Target sequence, antibiotic biosynthesis monooxygenase from Candidatus Acetothermia bacterium: MYIVVSYWESLPGREEEFIKIGRKMGALMRRQPGVTLLETFKSGSKYVTVHGYKDEPTYRTLVQDPKGFFARAAGEHKIDEIARWLSSERGESLAYE

Starting antibody Fv, numbered sequentially along each chain: VH: QVQLQESGAELVRPGASVKLSCKASGYKIANSDVNWVKQRPGQGLEWIGNIIPYKGKVNYNQKFKDKATLTVDKSSNTAYIQLSSPTSEDSAVYYCTRITYLKDYWGQGTTLTVSA VL: DIQLTQSPALMSASPGEKVTMTCSASSSIQDVYWYQQKPRSSPKPWIYLTNALSSGVPARFSGSGSGTSYSLTISSMEAEDAATYYCQQRTSLPWTFGGGTKLELK

All structures and changes in binding were predicted by computation rather than measured.

## Design 1

VH Y54->H/VL D31->L/VL L49->Y scored below the starting design. Histidine kept the VH tyrosine's packing against target P12 and R84, but lost target L11 and the hydrogen bond to target E9. The VL mutations removed a salt bridge and a backbone hydrogen bond to target R90. The new VL Y49 lay against target Q64, whose backbone no longer bonded to VL Y48. Any of these losses could have contributed.

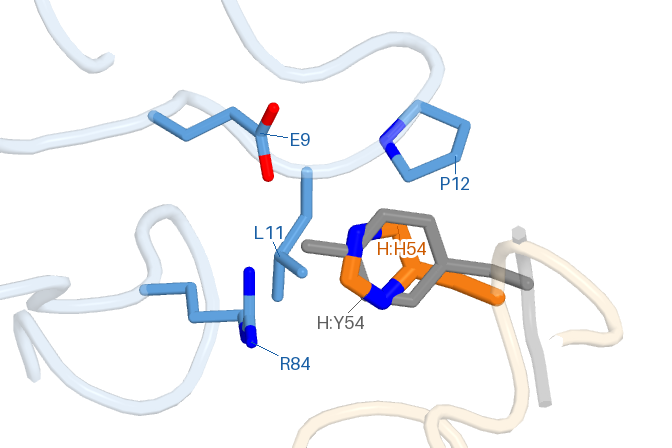
VH Y54->H, with the old side chain gray, the new one orange, and target E9, L11, P12 and R84 blue. In every panel, a dashed line is a polar contact in that particular model; only those that persist from model to model count as bonds in the text.

## Design 2

VL N51->E was predicted to be deleterious. Glutamate preserved the packing against target R60 and added a salt bridge to it, but also sat close to target E56. Repulsion between the two acids may have outweighed the new pairing.

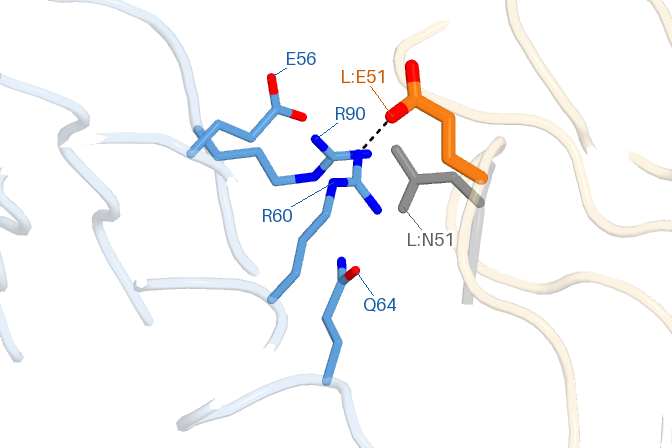
VL N51->E with target E56, R60, Q64 and R90.

## Design 3

VH L102->F/VL Q30->N/VL S54->Q scored above the starting design and became the running best. In CDR-H3, leucine had reached only target A71, whereas phenylalanine also met Q64, P66 and F70, suggesting a better fit to this largely nonpolar patch. The shorter VL N30 lost a hydrogen bond to target E89, and VL position 54 made no stable contact before or after.

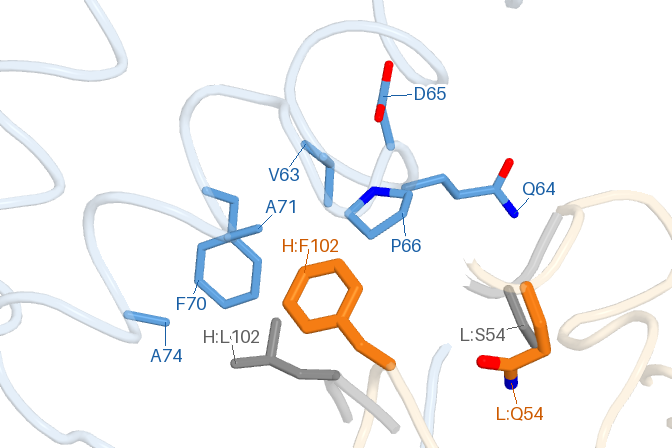
VH L102->F/VL S54->Q with target Q64, P66, F70 and A71.

## Design 4

The reversion VH F102->L scored below the running best. Contact at this position shrank back to target A71 alone. This isolated the phenylalanine as a contributor to the previous gain, probably through its broader packing surface.

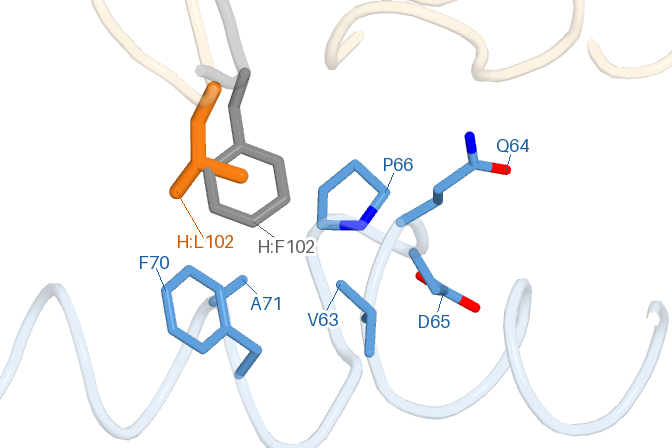
VH F102->L with target Q64, P66, F70 and A71.

## Design 5

The combination VH D33->W/VH Y54->H/VL L49->Q was predicted to be deleterious. Tryptophan replaced a salt bridge to target R84 with simple packing, and histidine retained only target P12 among the tyrosine's partners. Since VL Q49 preserved the backbone hydrogen bond to target R90, the VH mutations seemed the likelier causes.

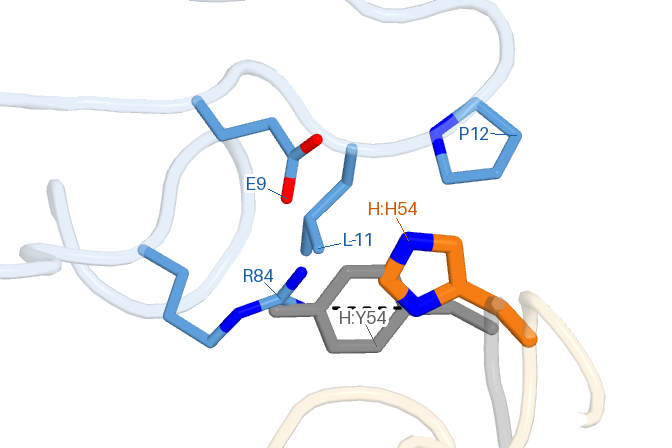
VH Y54->H with target E9, L11, P12 and R84.

## Design 6

VL N30->G was predicted to be neutral and was not kept. Asparagine had only grazed target E89, so glycine apparently had little to lose. Elsewhere, VL N51 gained a hydrogen bond to target Q64 without a net benefit.

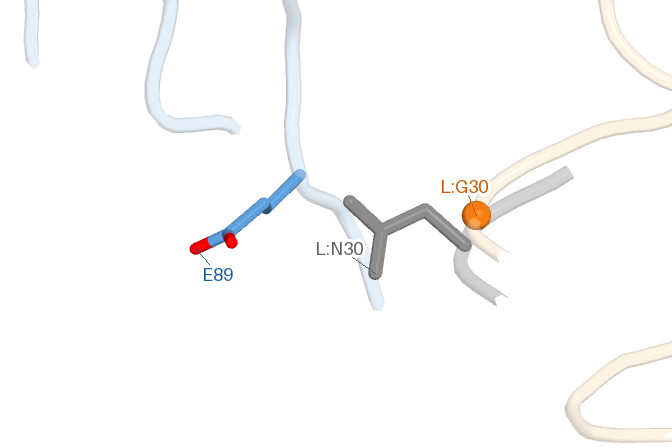
VL N30->G with target E89.

## Design 7

VH I99->E/VL L49->W/VL N51->E scored below the running best. Tryptophan exchanged a backbone hydrogen bond to target R90 for one to target R60 and leaned on target Q64, which lost its bond to VL Y48. VL E51, already unfavorable alone, again paired with target R60 close to target E56. VH position 99 had no consistent target partner in either form.

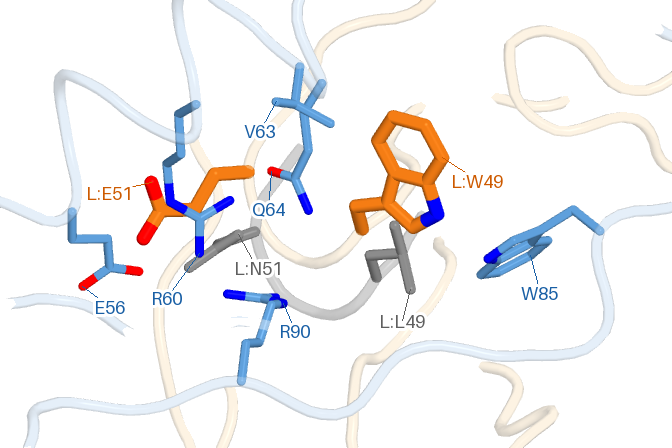
VL L49->W/VL N51->E with target E56, R60, Q64 and R90.

## Design 8

On its own, VH Y54->R was predicted to be strongly deleterious. Arginine formed a salt bridge with target E9, but gave up the ring's packing against target E9, L11, P12 and R84 and brought a positive charge near that same R84. A charge pair apparently could not replace an aromatic side chain that both packed and hydrogen bonded.

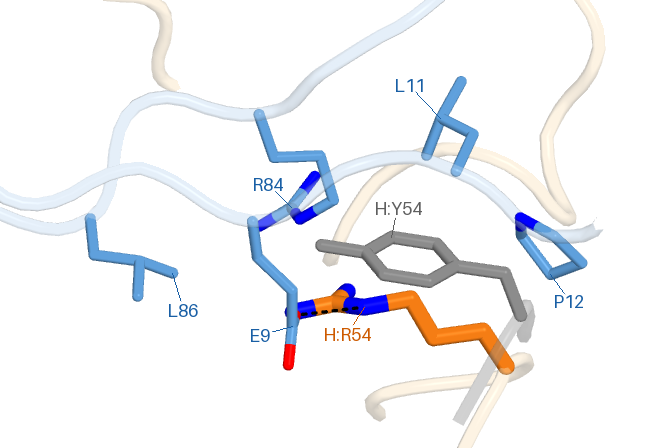
VH Y54->R with target E9, L11, P12 and R84.

## Design 9

VH S32->A scored about level with the running best and was not adopted. Neither side chain engaged the target steadily, consistent with the serine hydroxyl being dispensable.

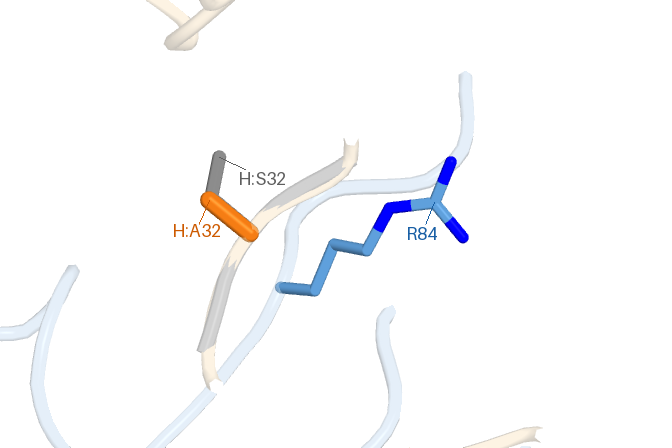
VH S32->A with target R84.

## Design 10

VL R90->I, in CDR-L3, was predicted to be beneficial and was carried forward. The arginine had made no stable target contact, and isoleucine only brushed target W85. However, new hydrogen bonds joined VH T100 to target D80 and VL N30 to the backbone of target S88. The benefit may therefore have been indirect, with a smaller, uncharged residue letting the surrounding loops settle against the target.

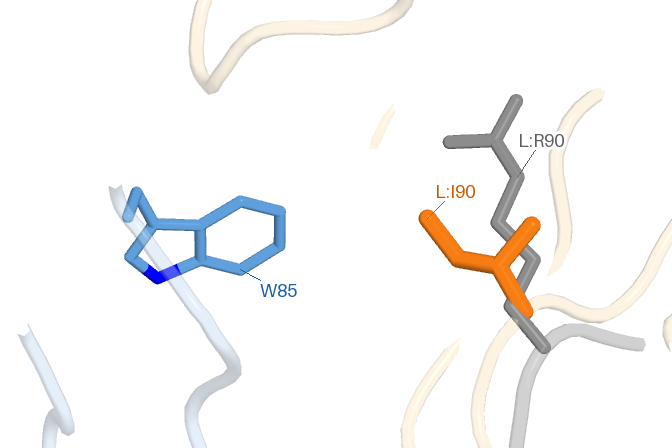
VL R90->I with target W85.

## Design 11

For VH Y101->F the prediction was neutral, and the running best was unchanged. Both rings packed against target F70 and W85, and phenylalanine also touched target V63. The tyrosine hydroxyl seemed to add little in these hydrophobic surroundings.

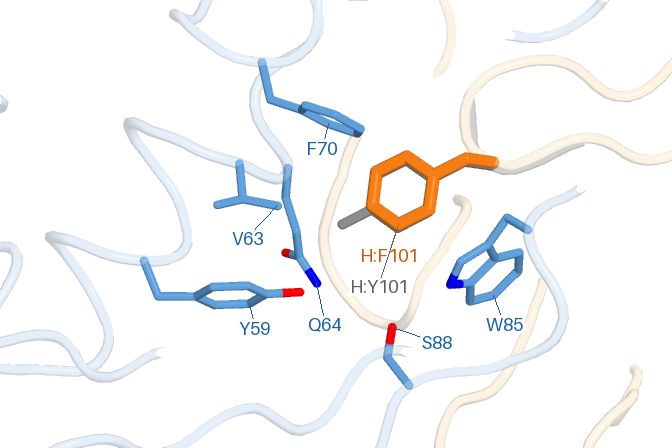
VH Y101->F with target V63, F70 and W85.

## Design 12

VH D33->E/VH Y101->F/VH D104->N scored above the running best and replaced it. Glutamate maintained the salt bridge to target R84, phenylalanine again added target V63, and VH position 104 remained without a steady partner. Because VH Y101->F had been neutral alone, the gain presumably required at least one of the other mutations, but the contacts did not explain it.

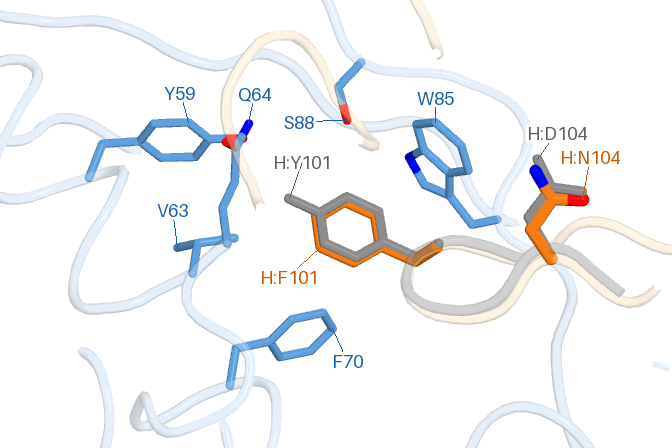
VH Y101->F/VH D104->N with target V63, F70 and W85.

## Design 13

VH Y54->R/VH T100->S/VH F101->L scored far below the running best. The complex could not be modelled reliably, so its contacts were unknown. The mutations repeated the costly arginine substitution while altering the threonine bonded to target D80 and removing the ring that lay against target V63, F70 and W85.

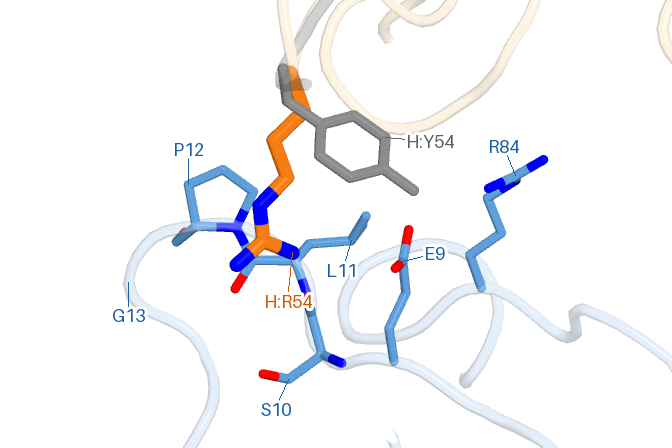
VH Y54->R, superimposed on the earlier design's pose, with target E9, L11, P12 and R84.

## Design 14

Together, VH I99->P/VL S55->A/VL W95->F were predicted to be deleterious. None of the original residues had held a steady target contact, and only the new alanine grazed the target, at P66. Yet the hydrogen bonds to target D80 and S88 disappeared, and new contacts with target E56 and Q64 did not compensate. Proline may have reshaped CDR-H3 beside VH T100, although its effect was not isolated.

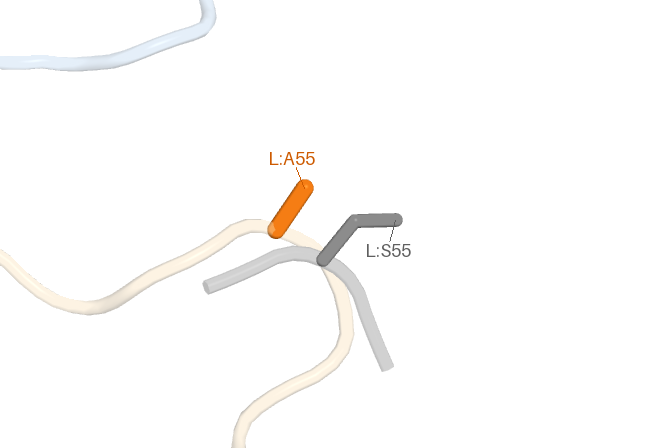
VL S55->A, with no target residue near enough to be drawn.

## Design 15

VH F102->Q scored below the running best. Glutamine kept contact with target A71 and hydrogen bonded to the backbone of target V63 and Q64, but lost the packing against target Q64 and F70. As with leucine, the result suggested that this patch favored a broad aromatic surface.

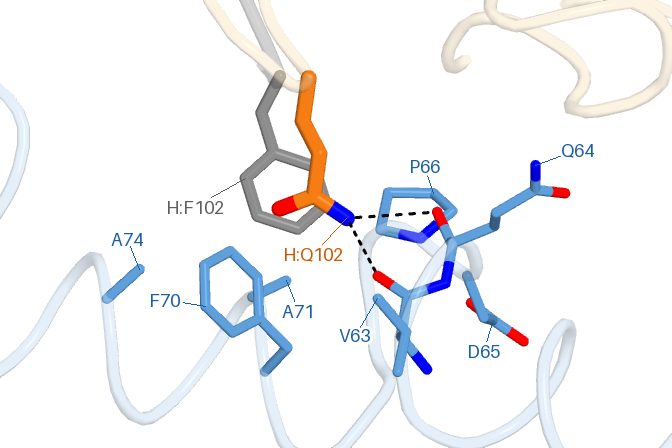
VH F102->Q with target V63, Q64, F70 and A71.

## Design 16

VH I52->V/VH R98->K/VL D31->G was predicted to be strongly deleterious. Glycine eliminated the salt bridge to target R90. Lysine lost a marginal contact with target D80, while valine, like isoleucine, only skimmed target R84. VH T100 also lost its hydrogen bond to target D80, and VL L49 its packing against target Q64. The missing polar interactions were plausible causes, though no single mutation could be blamed.

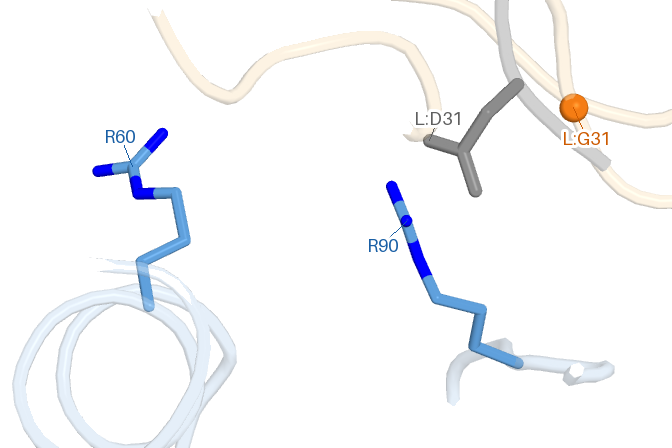
VL D31->G with target R60 and R90.

## Design 17

With VH Y54->K/VH R98->P/VL N51->K, the design scored far below the running best. No dependable binding geometry emerged, so the causes could only be inferred. One lysine replaced the well-packed tyrosine near target R84, the other added positive charge where asparagine had met target R60, and proline may have distorted CDR-H3.

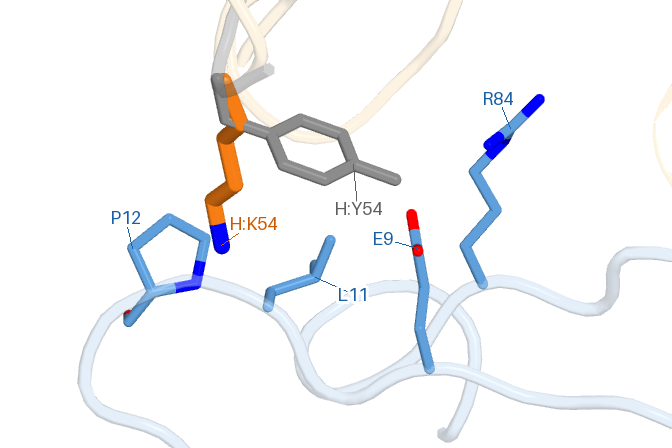
VH Y54->K, superimposed on the earlier design's pose, with target E9, L11, P12 and R84.

## The final design

Design 12 was the best overall, scoring far above the start with a confidently predicted interface. It carried D33->E/Y101->F/L102->F/D104->N in VH and Q30->N/S54->Q/R90->I in VL.

Final sequence: VH: QVQLQESGAELVRPGASVKLSCKASGYKIANSEVNWVKQRPGQGLEWIGNIIPYKGKVNYNQKFKDKATLTVDKSSNTAYIQLSSPTSEDSAVYYCTRITFFKNYWGQGTTLTVSA VL: DIQLTQSPALMSASPGEKVTMTCSASSSINDVYWYQQKPRSSPKPWIYLTNALQSGVPARFSGSGSGTSYSLTISSMEAEDAATYYCQQITSLPWTFGGGTKLELK

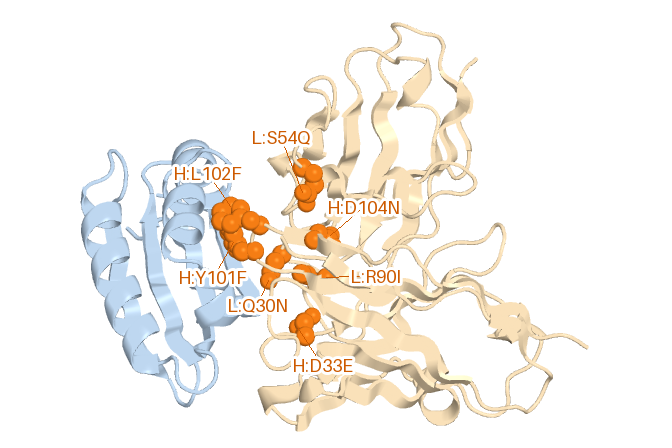
The whole final complex, with the target pale blue, the binder pale orange and side chains that differ from the start as orange spheres.

The predictions favored an interface built around aromatic side chains: VH Y54 against target E9, L11, P12 and R84, either tyrosine or phenylalanine at VH 101 against target F70 and W85, and VH F102 against target Q64, F70 and A71. Around these, the best design placed acids at VH 33 and VL 31 opposite target R84 and R90, paired VH K55 with target E9, and hydrogen bonded VH T100 to target D80 and VL Y48 to the backbone of target Q64. Isoleucine was preferred to arginine at VL 90.

The predictions disfavored trading ring packing for polar bonds, and adding a charge beside a like charge on the target, as at VH 54 and VL 51, even when a salt bridge formed. Removing VL D31, placing a bulky ring at VL 49 and introducing proline into CDR-H3 also appeared unfavorable, though these were tested only alongside other mutations.